Interviewer: The target is an Asp23/Gls24 family envelope stress response protein from Caldisericum exile: MSKIILTIDALSSIIENVVLNIEGVKGLYGKSPVKCVFEDSIINVEVNVVARFDYDLRNLGNLIAETVKLEVENITPFKVSEIIVIFGDISYES

The starting nanobody, numbered sequentially along its chain, is: QVQLVESGGGLVQAGGSLRLSCAVSGRSFSKYDFGWFRQAPGKEREFVAGIFSPGNIRYVADSAKGRFTISRDNAKNSVYLQMDSLKPEDTALYYCAAGIDPDSRGFWKAEEWTYWGQGTQVTVSS

Folding the sequences together gives this model.
């Protein structure tokens, strides 16, 4: 049995770094911007981000979700069931 | 055609919680995007939260950040707004809205949404 020990904190930090490198993401939002929940070999992920002005949030949100899914499934044996992307702010104030 | 009926409003003390529901009738629930707006007396209608079809992409306005959660249940044709840590300034008439592909660069604007409910009153006392 192969064991890969990856803490929730380590996984969250990896996801944070992946998201911060996506074009259109200005930053992460909130105290705990990434939440991971493990259930029966499935990972559900929630990401809170700040988008740059003048980006299409639907397209950016899908890009974030796809990128996180690929990274998580690449570094863990777990399947990602759901990735929720929450835009908490846009870089300019409305 | 689609119709929206909000429910779950009421009177609640500051610090309390309330869950609003928006029952959606009509065909093709799954293709609609939904938003919650609110209007306090003497103020303009303001965006609270939005959820894009199929439900994994959400936006929450700054005034509600960290306190409100939008969700949808495609099996029950319903949209929800969970409101926690309520403050007196959250007192308003809350509206559910629906649209097909509202412009994501302007979805906080009421004119980007096609269908509206009649609203449900939320009153937060200190």
């Amino acid at each position: 049995m192969s064991k890969i020990i990856l803490t929730i904190d380590a996984l969250s930090s990896i996801i944070e770094n992946v998201v911060l490198n996506i074009e259109g993401v200005k930053g992460l939002y909130g105290k705990s911007p990434v939440k991971c929940v493990f259930e029966d070999s499935i990972i559900n992920v929630e990401v809170n981000v700040v988008a740059r002005f003048d980006y299409d949030l639907r397209n950016l949100g899908n890009l974030i979700a796809e990128t996180v899914k690929l990274e998580v499934e690449n570094i863990t044996p777990f399947k990602v069931s759901e990735i929720i992307v929450i835009f908490g702010d846009i870089s300019y104030e409305s | 055609q689609v119709q929206l009926v909000e429910s779950g409003g009421g009177l609640v003390q500051a610090g309390g919680s309330l869950r609003l529901s928006c029952a959606v009738s009509g065909r093709s629930f799954s293709k609609y995007d939904f938003g919650w707006f609110r209007q306090a007396p003497g103020k303009e209608r303001e965006f609270v939260a939005g959820i894009f079809s199929p439900g994994n992409i959400r936006y929450v306005a700054d005034s509600a950040k960290g306190r409100f959660t939008i969700s949808r249940d495609n099996a029950k044709n319903s949209v929800y707004l969970q409101m926690d840590s309520l403050k007196p300034e959250d007192t308003a008439l809350y509206y559910c809205a629906a649209g097909i592909d509202p412009d994501s660069r302007g979805f906080w604007k009421a004119e980007e949404w096609t269908y509206w409910g009649q609203g449900t009153q939320v009153t937060v006392s200190s």

Designer: Every structure and binding effect discussed here is computed, with nothing measured.

Interviewer: The first mutant is W108Y, in the binder's CDR3, where the tryptophan packs against target I90. How does it compare with the starting design?

Designer: It is inferior by the score, and the model cannot place it on the target with confidence. Tyrosine is still aromatic, but its smaller, more polar ring may cover that hydrophobic side chain less well.

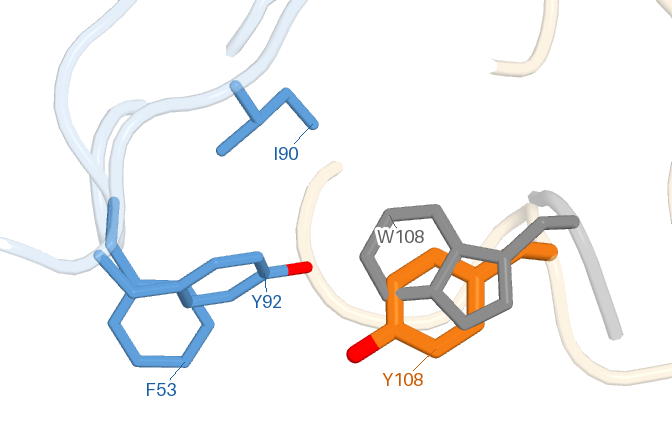
W108Y near target F53, I90 and Y92, with the old side chain in gray, the new one in orange and target residues in blue. These views use one predicted model apiece and draw its polar contacts as dashes; a bond that most other predictions lack is treated as absent in the text.

Interviewer: In CDR2, the backbone of binder N56 hydrogen-bonds to the backbone of target V85. What does N56L do?

Designer: It is predicted to weaken binding, and no reliable complex emerges. Leucine has a similar size and the same backbone groups, so the polar amide of asparagine may be what it lacks.

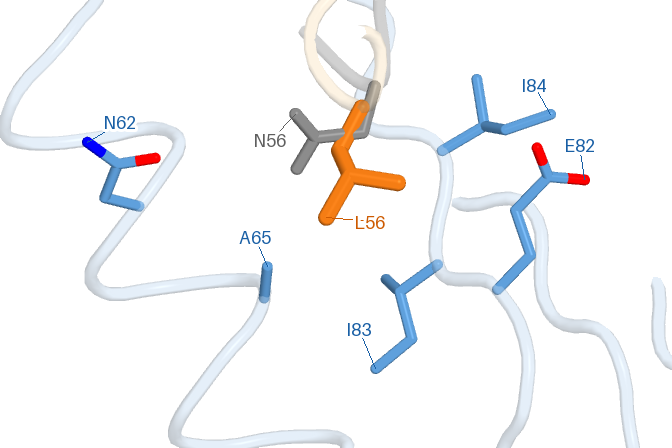
N56L beside target N62, A65, E82, I83 and I84.

Interviewer: And N56S, which puts a small polar residue at that contact with target V85?

Designer: That mutant is less likely to bind, by the model. Its placement is uncertain too, which suggests that polarity alone is not enough. The starting design remains the parent.

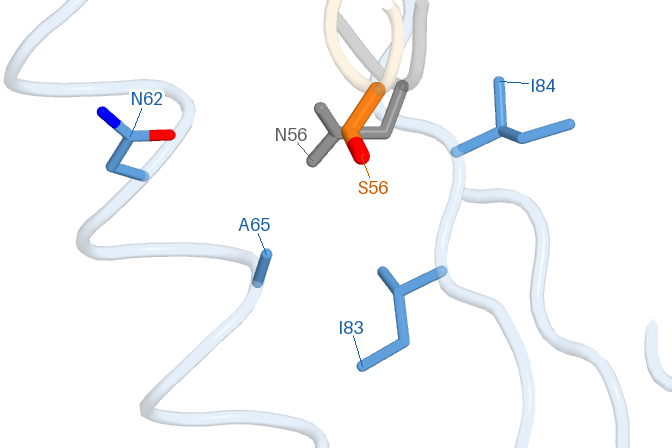
N56S with target N62, A65, I83 and I84.

Interviewer: Binder D101, in CDR3, forms a salt bridge with R58 on a target helix. What happens with D101W?

Designer: The mutant is far superior by the score and becomes the parent. The salt bridge gives way to a hydrogen bond from the W101 backbone to target R58.

Contacts shift along the loop as well. Binder S104 gains a backbone hydrogen bond to target D56, while binder D103 comes close to that same negative charge. Binder R105 loses its salt bridge with target D54, and binder F107 stops packing against target L57. These exchanges do not obviously explain so large a gain. Perhaps tryptophan settles CDR3 into a shape that fits better.

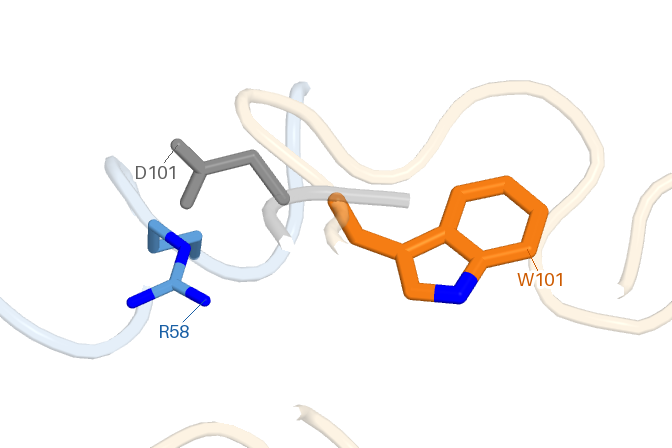
D101W next to target R58.

Interviewer: With W101 in place, binder W108 still rests against target I90. How does W108Y fare in this setting?

Designer: By the model, it is much less likely to bind than the parent, and it has no dependable binding position. Tyrosine falls short in both backgrounds, so the broad indole ring probably matters to this hydrophobic patch.

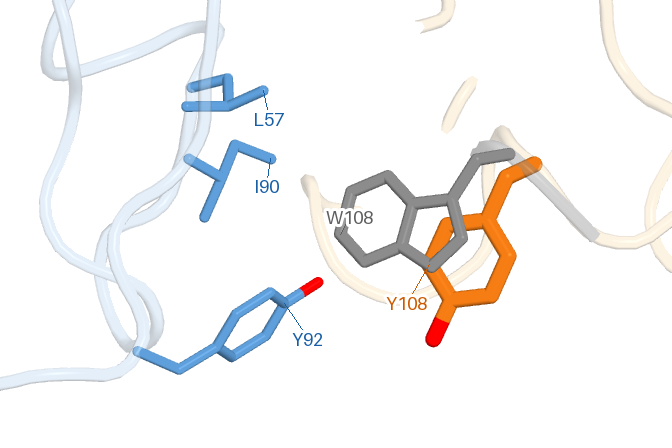
W108Y alongside target L57, I90 and Y92.

Interviewer: Binder S104, also in CDR3, hydrogen-bonds to target D56 and to the backbone of target L57, and packs against L57. What about S104G?

Designer: The prediction is that it weakens binding greatly. Glycine only grazes target D56, L57 and R58. Binder R105 now packs against target D56 and binder F107 against target L57, but that does not compensate. Removing the hydroxyl likely costs a polar anchor, and glycine may also loosen the loop.

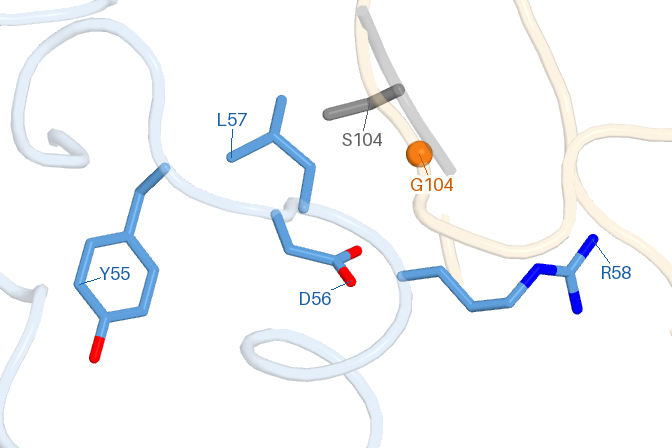
S104G among target Y55, D56, L57 and R58.

Interviewer: In the parent's CDR2, the backbone of S53 hydrogen-bonds to target R58. What is the effect of S53R?

Designer: It is far inferior by the score. The model settles on no convincing complex, so I can only infer the cause. A long, positive side chain beside the target's arginine could bring both crowding and charge repulsion.

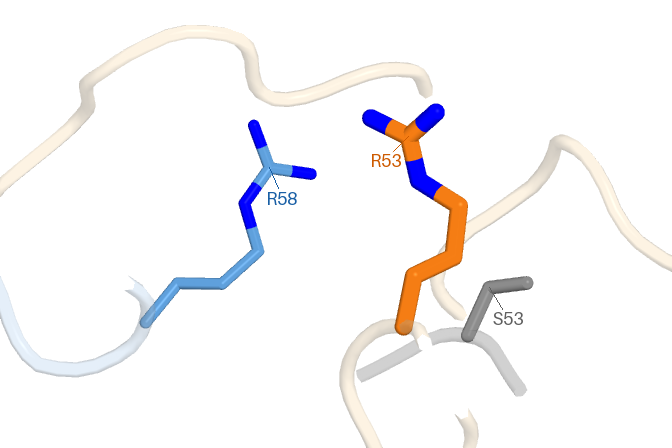
S53R next to target R58.

Interviewer: The binder has its own R58, in CDR2. It packs against target I84 and makes backbone hydrogen bonds with target V85 and F87. How does R58Q do?

Designer: This substitution is predicted to weaken binding sharply, and it leaves the docking uncertain. Those backbone bonds resemble the pairing of neighboring β-strands. Glutamine could make them in principle, so the loss probably reflects arginine's reach or charge.

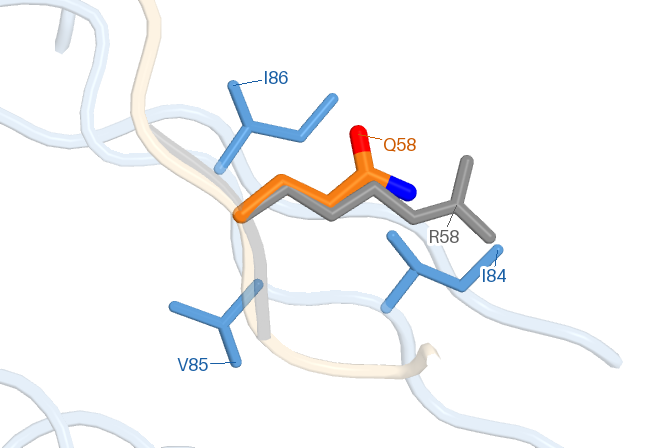
Binder R58Q with target I84, V85 and I86.

Interviewer: What if that binder arginine, lying against target I84, is replaced through R58N?

Designer: The mutant is much less likely to bind, by the model, again without a trustworthy arrangement. Asparagine is neutral and shorter still, with little of the hydrocarbon stem that arginine can lay against an isoleucine.

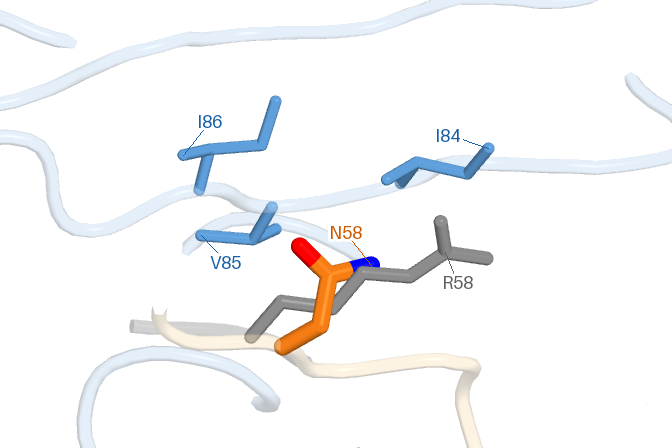
Binder R58N with target I84, V85 and I86.

Interviewer: Back at binder N56 and its backbone bond to target V85, what does N56D give?

Designer: A mutant far inferior to the parent by the score, and one the model cannot position reliably. Aspartate nearly matches asparagine in shape, but it adds a negative charge and loses the side chain's hydrogen-bond donor. Either difference could matter.

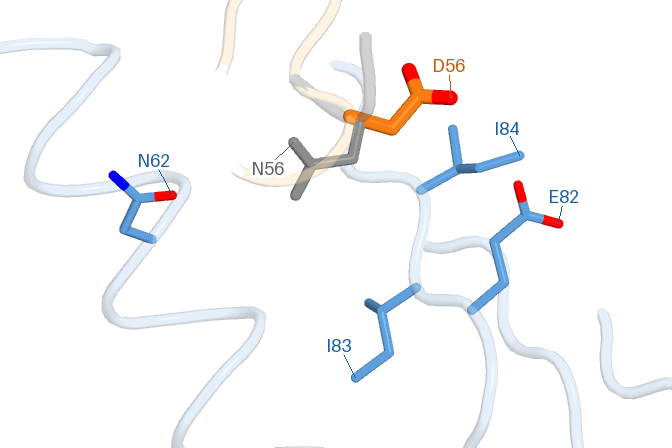
Binder N56D near target N62, E82, I83 and I84.

Interviewer: Threonine is neutral and common in β-strands. How does N56T fare opposite target V85?

Designer: It is predicted to weaken binding considerably. Yet binder T56 keeps the backbone hydrogen bond with target V85, so the contacts do not explain the drop. Asparagine readily adopts turn conformations that β-branched residues resist, and it may be helping to shape CDR2.

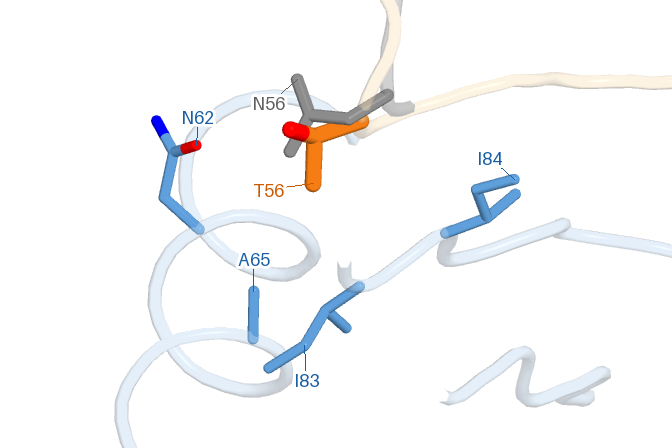
N56T beside target N62, A65, I83 and I84.

Interviewer: R58I puts a hydrophobic residue where the binder's arginine touches target I84 and pairs with V85 and F87. What is the result?

Designer: By the score, it is far inferior. Binder I58 preserves the backbone bonds with target V85 and F87, but packs against target I86 instead of I84. Strand pairing and a hydrophobic contact are apparently insufficient. The contact with I84 may matter, or the positive charge may.

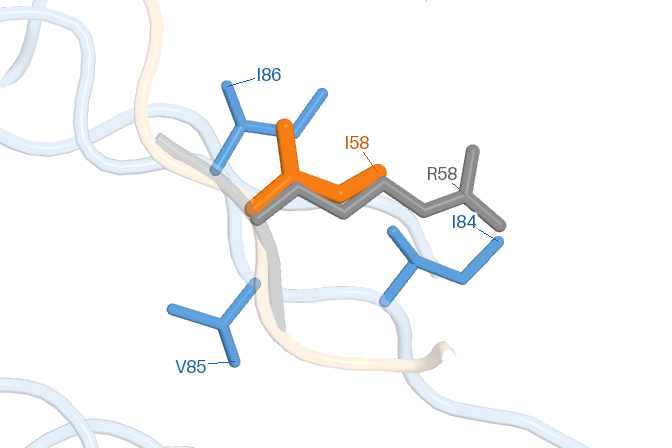
Binder R58I against target I84, V85 and I86.

Interviewer: How does N56L, at the backbone contact with target V85, behave in the parent carrying W101?

Designer: The model makes it much less likely to bind and finds no clear way to dock it. The altered CDR3 does not seem to relieve the preference for asparagine in CDR2.

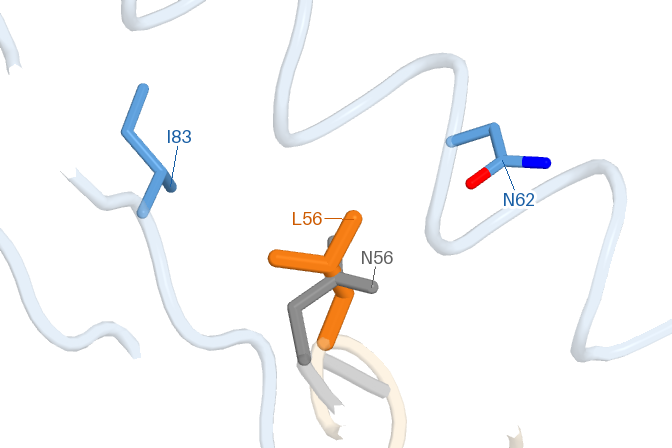
N56L near target N62 and I83.

Interviewer: And N56Y, with an aromatic ring at the binder position that bonds to target V85?

Designer: Binding is predicted to be far weaker, and the modelled complex is unreliable. The ring might be hard to accommodate, but smaller replacements also lose, so the missing asparagine is the simpler explanation.

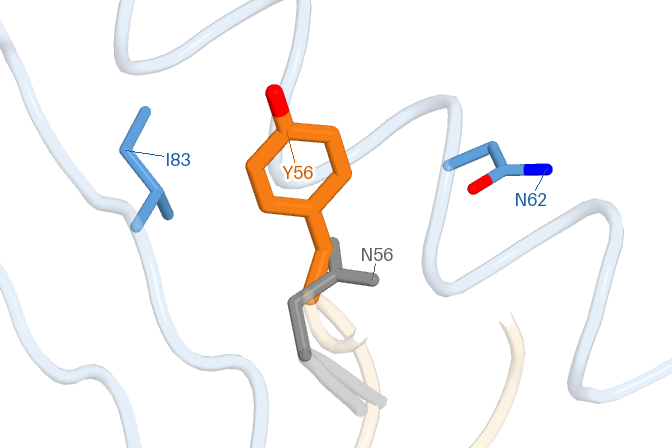
N56Y near target N62 and I83.

Interviewer: What about N56S on this parent, at the same link to target V85?

Designer: It is far inferior by the score, with no well-defined placement. Serine is unlikely to crowd anything, which supports the idea that asparagine contributes something specific, perhaps its amide or its backbone preferences.

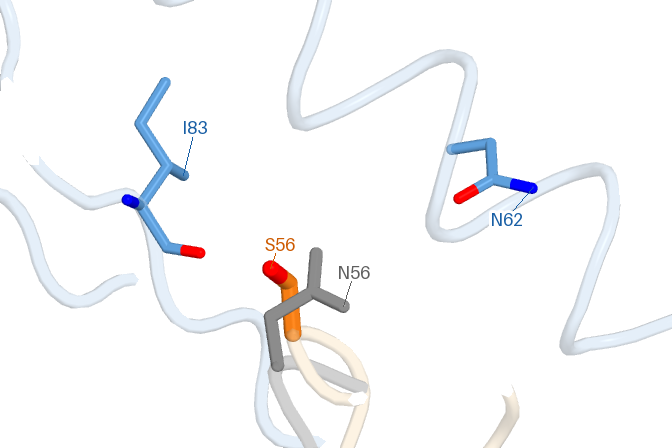
N56S near target N62 and I83.

Interviewer: R58F swaps the binder arginine that packs against target I84 for a flat, hydrophobic ring. How does that go?

Designer: That mutant is much less likely to bind, by the model, and its position on the target is unresolved. Bulk does not appear to stand in for arginine. All the replacements tried here lack both its length and its charge, so I cannot separate the two.

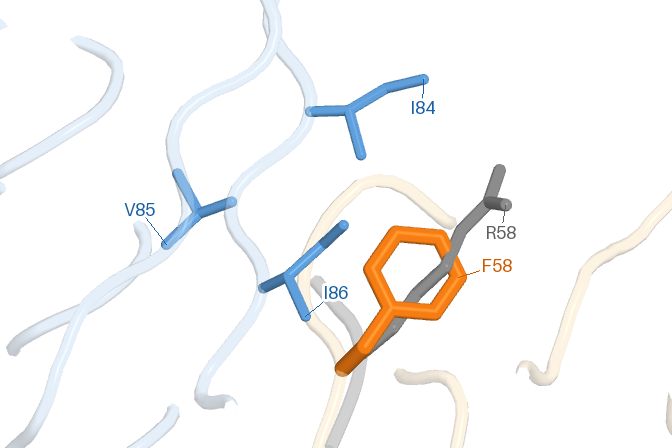
Binder R58F with target I84, V85 and I86.

Interviewer: Next door in CDR2, binder Y59 packs against target L57, F87 and I90. What does Y59V do?

Designer: It is predicted to strengthen binding, and it is carried forward. Valine keeps the contacts with target L57 and I90 and gives up the one with F87. A compact hydrophobic side chain may fit this patch more easily, and its β-branching could favor the extended backbone that pairs with the target strand.

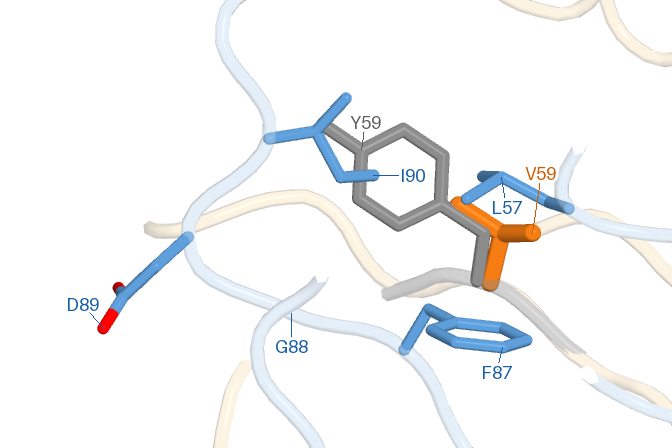
Y59V among target L57, F87, G88, D89 and I90.

Interviewer: Which design is best overall?

Designer: D101W/Y59V, which is far superior to the starting design by the score and has a confidently predicted interface. Its sequence is: QVQLVESGGGLVQAGGSLRLSCAVSGRSFSKYDFGWFRQAPGKEREFVAGIFSPGNIRVVADSAKGRFTISRDNAKNSVYLQMDSLKPEDTALYYCAAGIWPDSRGFWKAEEWTYWGQGTQVTVSS

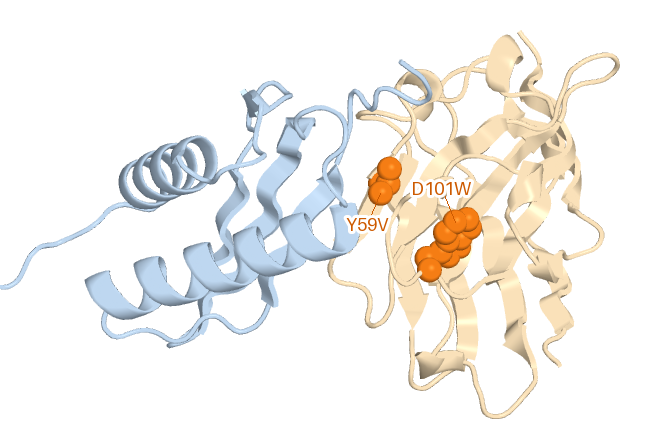
The whole final complex, with the target in pale blue, the binder in pale orange and the side chains that differ from the start as orange spheres.

Interviewer: So what does this target want from a binder?

Designer: The predictions favor a binder that pairs with the target's strand, with the backbones of binder N56, R58 and V60 bonding to target V85 and F87. The side chains matter too: asparagine at binder 56 and arginine at binder 58 outperform every replacement tried, even those that keep the backbone bonds.

Around target L57, I90 and Y92, they favor hydrophobic cover, with a compact valine at binder 59 and a broad tryptophan at binder 108. Near target D56 and R58, they favor serine at binder 104 for its hydrogen bonds, serine over arginine at binder 53, and tryptophan over aspartate at binder 101, the change with the largest predicted gain. Binder D33 forms a salt bridge with target R58, I57 packs against the target's helix, and framework K65 meets target Y29 and D89, though no mutant tests these positions.

The model argues against placing a long positive side chain at binder 53, stripping binder 104 down to glycine, or swapping the tryptophan at binder 108 for tyrosine. It also cautions against assuming that a salt bridge must be kept, or that a side chain is free to change because its residue bonds through the backbone.